# Mutating a helical minibinder against a DUF4783 protein

A tyrosine stands on one strand of the target, offering a flat ring for packing and a hydroxyl for hydrogen bonding. The target is a DUF4783 domain-containing protein from the Bacteroidota/Chlorobiota group, and its partner is an 86-residue minibinder with three helices. Every complex described here is a computed model, and every binding outcome is a prediction rather than a measurement.

Target sequence: MKTIHKSIILFGLLSLLAGAQISNFSSGGRKQAKNPDPITAFKEIESGIKHADPAGFSKYLSENSYLSLPNGVTGYFSSNQSFYILKDFFKTFIPVTFSFTIPAGSKETVATGALVFESKGKRENATVYIALTYEGTTWRITQFMVN

Starting binder: DLEAYREEIEALKELREQFENEPNPGKHIDDLIARAEELLARLEAIEESGDEDEEEYDRIEEELDQRLGNSFMFIIFNLQALARRQ

The predicted pose of the binder on its target:
């Protein structure tokens, strides 16, 4: 039993190190959430990132979110701190294109997306990772990472 | 079932070692492990007591399952980031 579960976890990690889909790991290994479908929240977050406008998703920022950004900002931040950190981040890492890889009808609470951004006149690629946690009556962003 | 969750927590502890020189992700993994252990202990206590509150048990289990999945995804994302920085 222990060996089987460790093998499944290690296999999933190896696949993701090779760039495999996070959604398969989440779907295959996890009990379905009884909370409302987070897809609307993810679509609004996607739109905010596309337009370099964290005001478009600031209502989803958690009181205590883990951020990790390529500008060196990393750690836990309040919703107000996260808003200004992301606003400042998008001024120097200007999104060109962004989309999540979220299947239609998905109930997954973690999503990744491909970000093309412009920084110092050069276009570069990054992966955006967003985790949502249901807090009270709404979904909240508890992890926001770009690498 | 609870044994499976315990095995996942042990796997997180093993994976934590990949971050011993990364204080921010390392601290975050420690926090995730501590929360997961707290939730598992609550489920174990409910099973031991023969508790009739299935709704409470299901709610705690849902949170534990979600947090464990998120923890592994966090680790994977950060391992990918480390690989890019080499």
């Amino acid at each position: 039993m222990k060996t089987i579960h460790k093998s499944i976890i290690l296999f999933g990690l190896l696949s993701l190190l090779a760039g495999a889909q996070i959604s398969n790991f989440s779907s295959g290994g996890r009990k379905q959430a009884k909370n409302p479908d987070p897809i609307t929240a993810f679509k609004e977050i996607e739109s905010g990132i596309k337009h370099a406008d964290p005001a478009g998703f600031s209502k989803y920022l958690s009181e205590n979110s883990y951020l990790s950004l390529p500008n060196g900002v990393t750690g836990y931040f309040s919703s107000n701190q996260s808003f200004y950190i992301l606003k400042d981040f998008f001024k120097t890492f200007i999104p060109v294109t962004f989309s999540f890889t979220i299947p239609a009808g998905s109930k997954e609470t973690v999503a990744t997306g491909a970000l093309v951004f412009e920084s110092k006149g050069k276009r570069e690629n990054a992966t955006v990772y967003i985790a949502l946690t249901y807090e009270g009556t709404t979904w909240r962003i508890t992890q926001f990472m770009v690498n | 079932d609870l044994e499976a969750y315990r095995e996942e927590i042990e796997a997180l502890k093993e994976l934590r070692e990949q971050f011993e020189n990364e204080p921010n992700p390392g601290k975050h993994i420690d926090d995730l492990i501590a929360r997961a252990e707290e939730l598992l202990a609550r489920l174990e206590a409910i099973e031991e007591s023969g508790d009739e509150d299935e709704e409470e048990y299901d709610r705690i289990e849902e949170e534990l399952d979600q947090r464990l999945g998120n923890s592994f995804m966090f680790i994977i994302f950060n391992l990918q980031a480390l690989a890019r920085r080499q």

The tyrosine is target Y66. All mutations are in the binder, and each design is made from and compared with the incumbent, the best design so far. The first incumbent is the starting binder, which has no reliable placement on the target.

## 1. D65N

What does removing a negative charge from helix 3 with D65N do?

Result: The rank is about the same, and the incumbent stays. Binder N65 only grazes target R30, probably too little contact to matter.

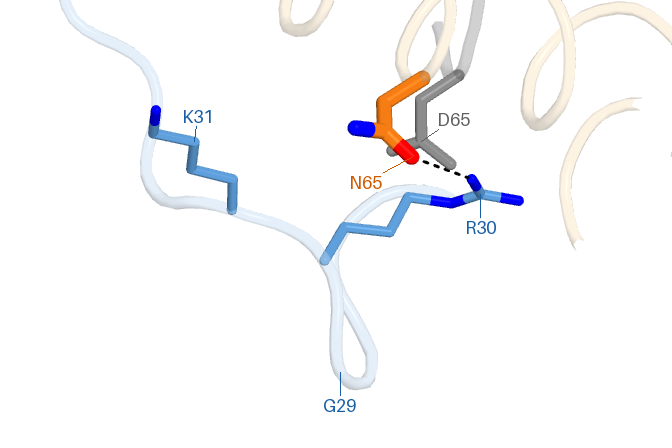
D65N near target G29, R30 and K31, with the old side chain gray, the new one orange and target residues blue. Here and below, any dashes link polar atoms that lie close in one sampled model; only those that persist from model to model count as bonds in the text.

## 2. E61K

How does E61K, a charge reversal on helix 3, fare?

Result: It is predicted to be tolerated, without benefit, and is not kept. The lysine finds no lasting partner on the target, which may be why its charge makes little difference.

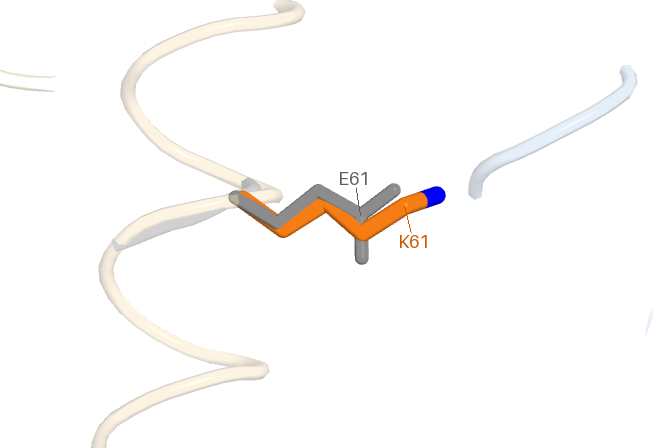
E61K, with the old binder laid onto the new pose and no target residue near enough to draw.

## 3. M73G/I76V

What follows when M73G/I76V trims two hydrophobic side chains on helix 3?

Result: The design ranks about level with the incumbent, which remains. Binder G73 brushes target F25 and Y129, while binder V76 rests against target I22. The effects of the two mutations cannot be separated.

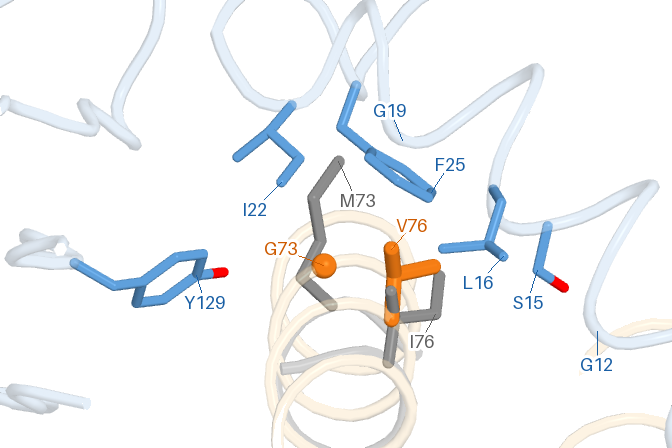
M73G/I76V among target residues including L16, I22, F25 and Y129.

## 4. H28W/R84V

H28W/R84V enlarges a ring on helix 2 and removes a charge from helix 3. What is the effect?

Result: The pair is expected to hurt and is dropped. The binder lacks a dependable pose both before and after, so contacts cannot explain the decline.

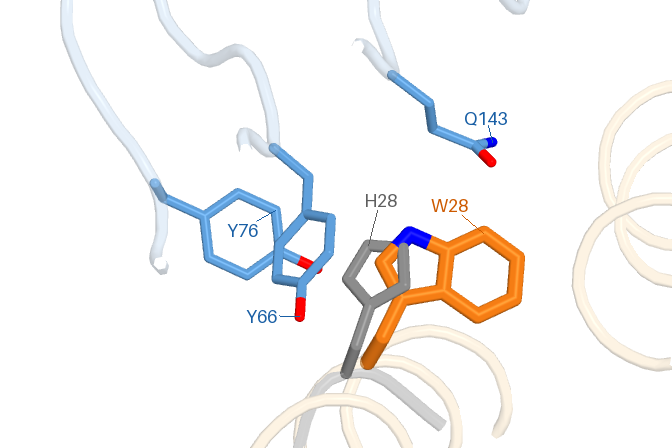
H28W near target Y66, Y76 and Q143, with the old binder laid onto the new pose.

## 5. F74L

What happens when F74L trades an aromatic ring on helix 3 for a branched side chain?

Result: The design ranks lower, so F74 stays. Leucine is still hydrophobic but offers less flat surface. That might matter, although neither design is placed securely enough to tell.

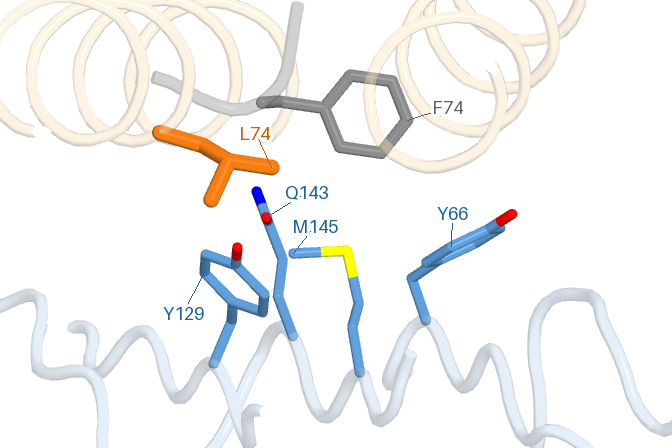
F74L beside target Y66, Y129, Q143 and M145.

## 6. L15Y

Does adding a ring and a hydroxyl to helix 1 with L15Y change the ranking?

Result: Hardly at all, and the incumbent holds. The binder's placement remains uncertain, leaving no contact to assign to the tyrosine.

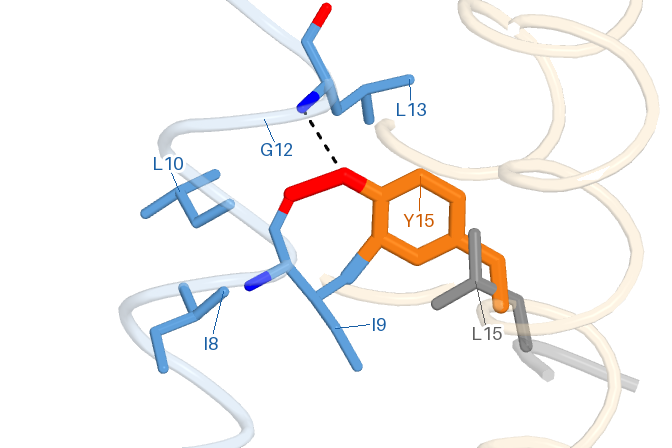
L15Y with target I8, I9, L10, G12 and L13.

## 7. L15I

How does L15I do at the same position?

Result: It ranks worse and is discarded. With no trustworthy pose, contacts offer no explanation. Unlike leucine and tyrosine, isoleucine branches next to the backbone, which may suit helix 1 less well.

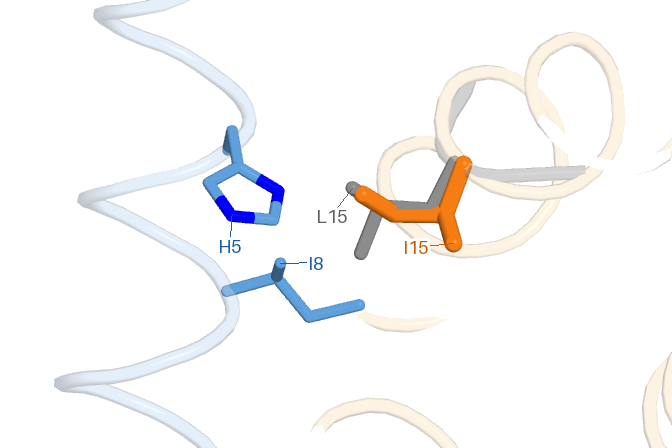
L15I near target H5 and I8, with the old binder laid onto the new pose.

## 8. E8Q/G69E

What comes of E8Q/G69E, which removes an acid from helix 1 and adds one to helix 3?

Result: The design ranks far higher and becomes the incumbent. The binder now has a defined pose, yet its Q8 makes no consistent contact, and its E69 lies near target E108, a like charge. These contacts do not explain the gain. Replacing a flexible glycine may steady helix 3, but neither mutation is tested alone.

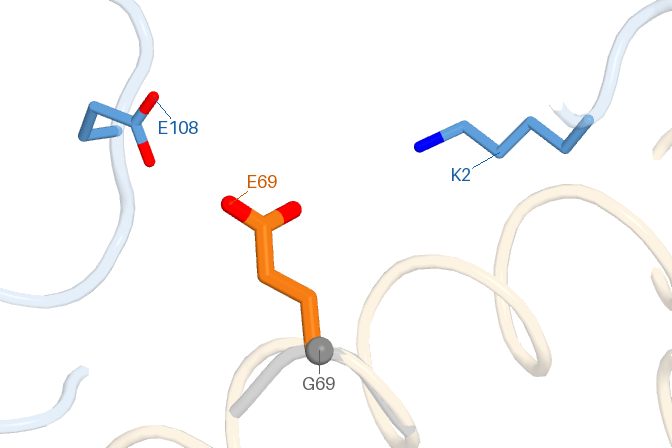
G69E near target K2 and E108, with the old binder laid onto the new pose.

## 9. N70G

What if N70G removes the next side chain along helix 3?

Result: The mutation is predicted to be severely damaging and is rejected. Binder N70 hydrogen-bonds to target T109 and lies against V110, and with glycine the pose becomes uncertain. Losing the amide probably removes a polar anchor, and glycine may also loosen the helix.

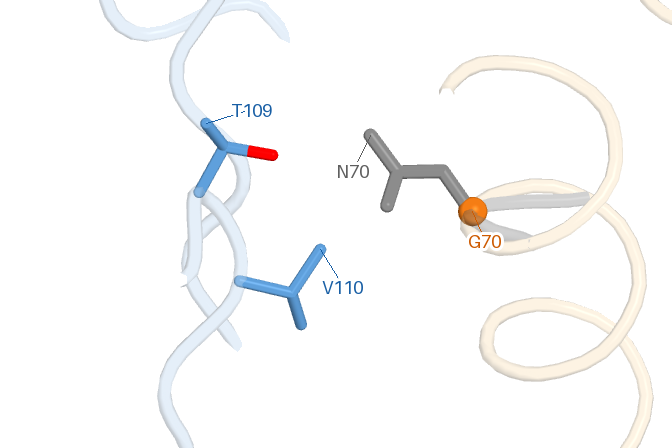
N70G beside target T109 and V110, with the variant laid onto the earlier design's pose.

## 10. I76A

How does shortening a helix 3 side chain with I76A turn out?

Result: It is expected to help, and this design is the new incumbent. Binder I76 has no persistent target contact, whereas A76 nestles against target L13 in a shifted pose. The small, helix-friendly alanine may let the surfaces approach more closely. The earlier I76V came with M73G on a different incumbent, so it is no clean test of size.

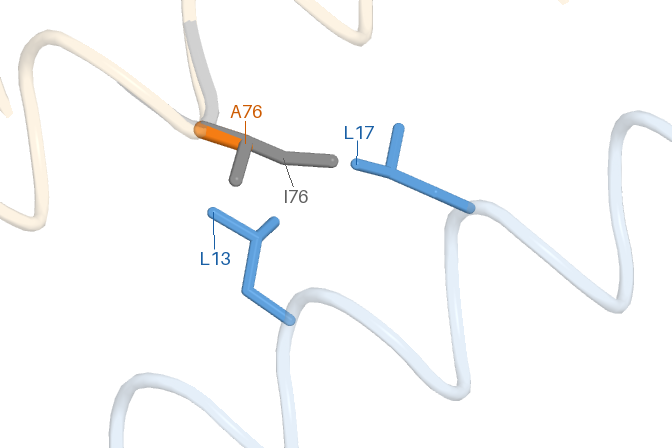
I76A near target L13 and L17, with the old binder laid onto the new pose.

## 11. H28Y

What does exchanging one ring for another with H28Y do on helix 2?

Result: The design ranks far worse, and H28 is retained. The histidine fits against target Y66, Y76 and Q143, hydrogen-bonding to Y76 and Q143. With tyrosine, no reliable pose remains. A larger ring probably cannot reproduce this polar geometry, a reading that also fits the decline with H28W/R84V.

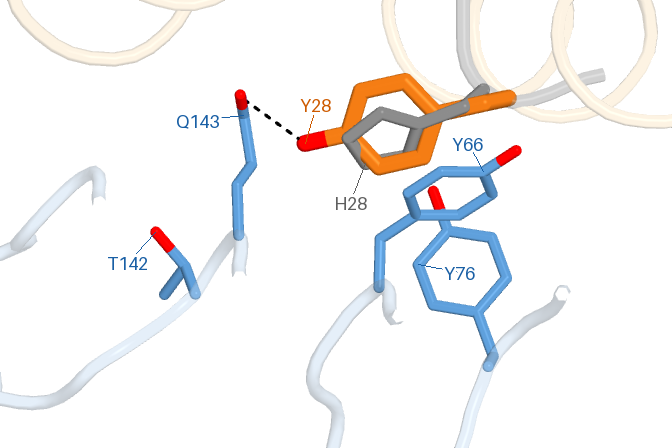
H28Y among target Y66, Y76, T142 and Q143.

## 12. R67T

R67T puts a short, neutral side chain on helix 3. Where does it rank?

Result: Lower than the incumbent, which stays. Binder R67 skims target T133, while T67 has no regular partner. The pose shifts, bringing binder L15 against target I9, binder F72 against target L13, and binder E17 into a salt bridge with target K6. These gains leave the decline unexplained, though threonine's weaker helix preference may contribute.

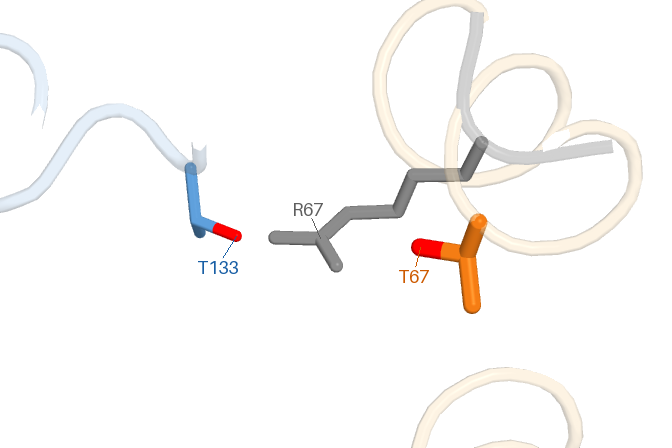
R67T beside target T133.

## 13. P25L/L79I

What is the effect of P25L/L79I, spanning helices 2 and 3?

Result: The pair is expected to hurt badly and is set aside. Binder residue 25 only grazes target Y66 either way, while binder residue 79 exchanges a faint touch on target L13 for packing against L10. As the pose moves, binder F74 gains packing with target Y129, but binder M73 loses it, and binder N24 leaves target T74. That trade may be unfavorable, but neither mutation can be blamed alone.

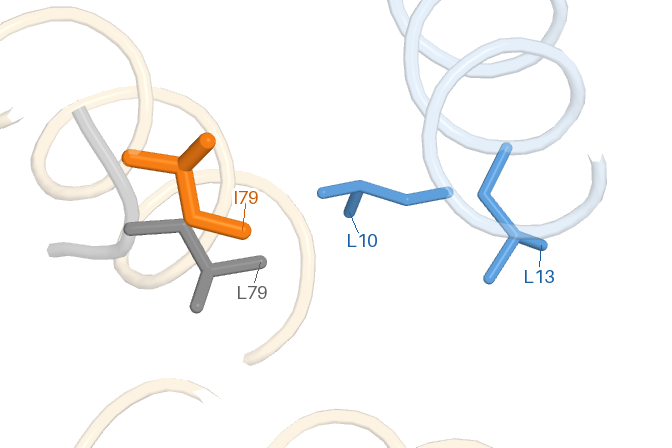
L79I near target L10 and L13.

## 14. P25W

How does P25W, a single bulky substitution on helix 2, compare?

Result: It ranks far lower, so proline remains. Where P25 brushes target Y66, tryptophan presses against target Y66 and M145 and hydrogen-bonds to S68. In the altered pose, binder N78 also meets target M145 and hydrogen-bonds to N147. The added contacts do not account for the loss. Proline may help shape the start of helix 2, which would also fit the P25L/L79I result.

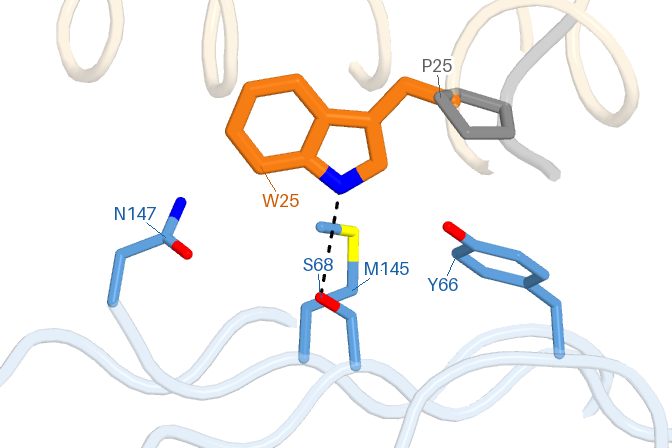
P25W with target Y66, S68, M145 and N147.

## 15. Q8S/Q80M

What happens when Q8S/Q80M replaces glutamines on helices 1 and 3?

Result: The combination is predicted to be very damaging and is not kept. In the incumbent, binder Q8 has no stable contact and Q80 leans on target L10. The new design cannot be placed with confidence. The L10 contact makes Q80M a suspect, but serine could also weaken helix 1.

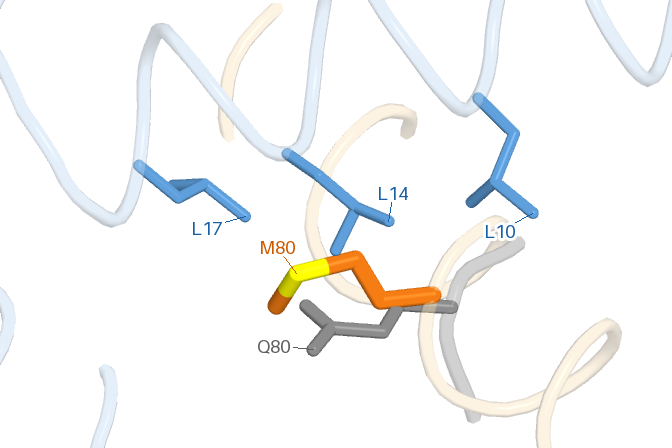
Q80M near target L10, L14 and L17.

## 16. Q66N

Q66N keeps an amide on helix 3 but shortens it by one carbon. What follows?

Result: The design ranks much worse, and the incumbent holds. Binder Q66 sits against target T109, whereas N66 scarcely reaches it and the pose changes. Glutamine's length appears useful here, and its greater helix preference may be too.

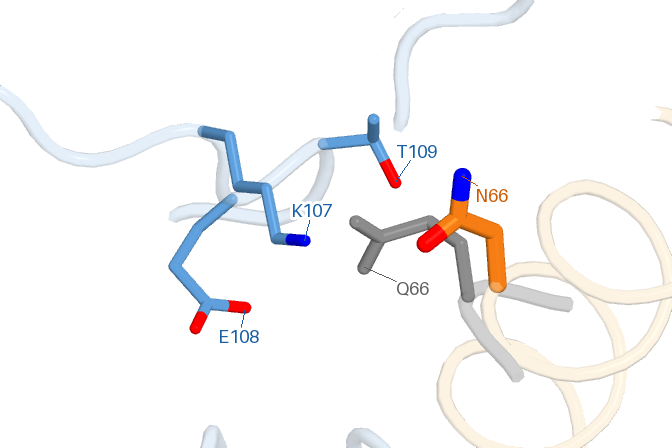
Q66N beside target K107, E108 and T109.

## 17. F74Y

What does adding a hydroxyl with F74Y do on helix 3?

Result: It is expected to hurt greatly, so F74 stays. The phenylalanine lies against target Y66, Q143 and M145 and has a backbone hydrogen bond with target Y129. Tyrosine leaves the binder without a dependable pose. Since leucine also ranks lower, this spot seems to favor a flat ring with no polar tip to accommodate.

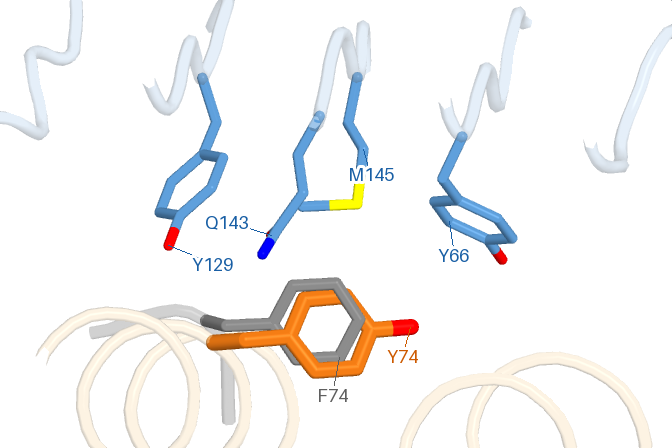
F74Y among target Y66, Y129, Q143 and M145.

## 18. A4K

How does A4K, a new positive charge early in helix 1, fare?

Result: It is predicted to be advantageous, and the design takes over as incumbent. Neither alanine nor lysine holds a target contact here, but the pose adjusts and binder A76 gains packing against target L17. The benefit seems indirect, and the contacts do not show how lysine produces it.

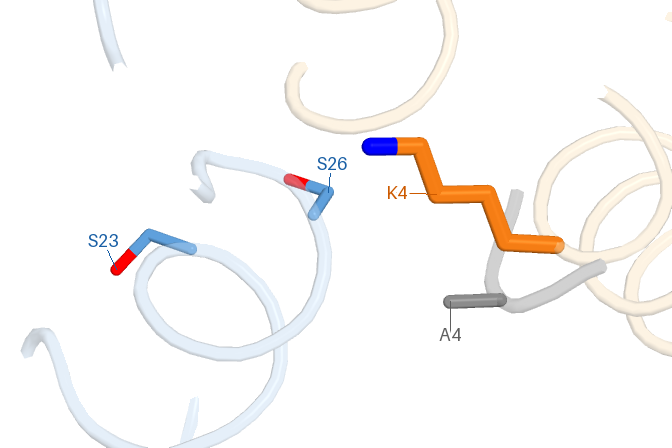
A4K with target S23 and S26.

## 19. D31H/N70G

What results from D31H/N70G, which changes polar residues on helices 2 and 3?

Result: The design ranks far lower and is rejected. In the incumbent, binder D31 hydrogen-bonds to target Y76, while binder N70 hydrogen-bonds to target T109 and rests on V110. After the mutations, the placement is uncertain. N70G alone already ranks far worse, so the role of D31H remains open.

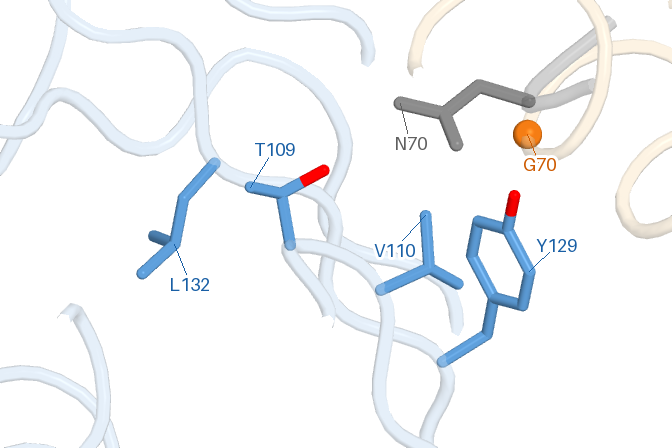
N70G near target T109, V110, Y129 and L132.

## What the predictions favor

The best design overall is design 18, which carries A4K/E8Q/G69E/I76A. It ranks far higher than the starting binder, and its interface is predicted with confidence.

Final binder: DLEKYREQIEALKELREQFENEPNPGKHIDDLIARAEELLARLEAIEESGDEDEEEYDRIEEELDQRLENSFMFIAFNLQALARRQ

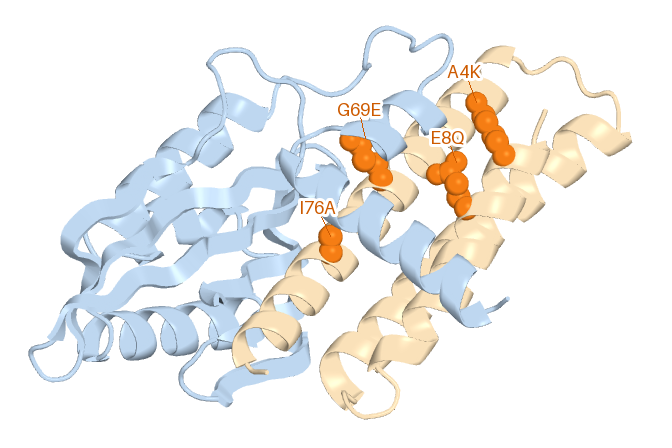
The final complex, with the target pale blue, the binder pale orange and side chains that differ from the start as orange spheres.

Against the target's strands, the predictions favor closely fitted rings and hydrophobic side chains. Binder F74 meets target Y66, Q143 and M145, while binder H28 hydrogen-bonds to target Y76 and Q143. Binder M73 and F77 both cover target Y129, and binder D31 hydrogen-bonds to target Y76, although no design isolates their contributions.

At the target loop around T109, they favor amides with suitable reach: glutamine at binder position 66 and asparagine at 70, both hydrogen-bonded to T109. Facing target L13 and L17, they favor a small alanine at binder position 76. Binder L15, F72 and Q80 add packing along this helical stretch, and binder E17 forms a salt bridge with target K6.

The predictions also favor keeping binder K4, P25, R67 and the Q8/E69 pair, for reasons their direct contacts do not settle. They argue against larger rings at binder position 28, leucine or tyrosine at 74, a shorter amide at 66, glycine at 70, and bulk at 25, even when that bulk adds contacts.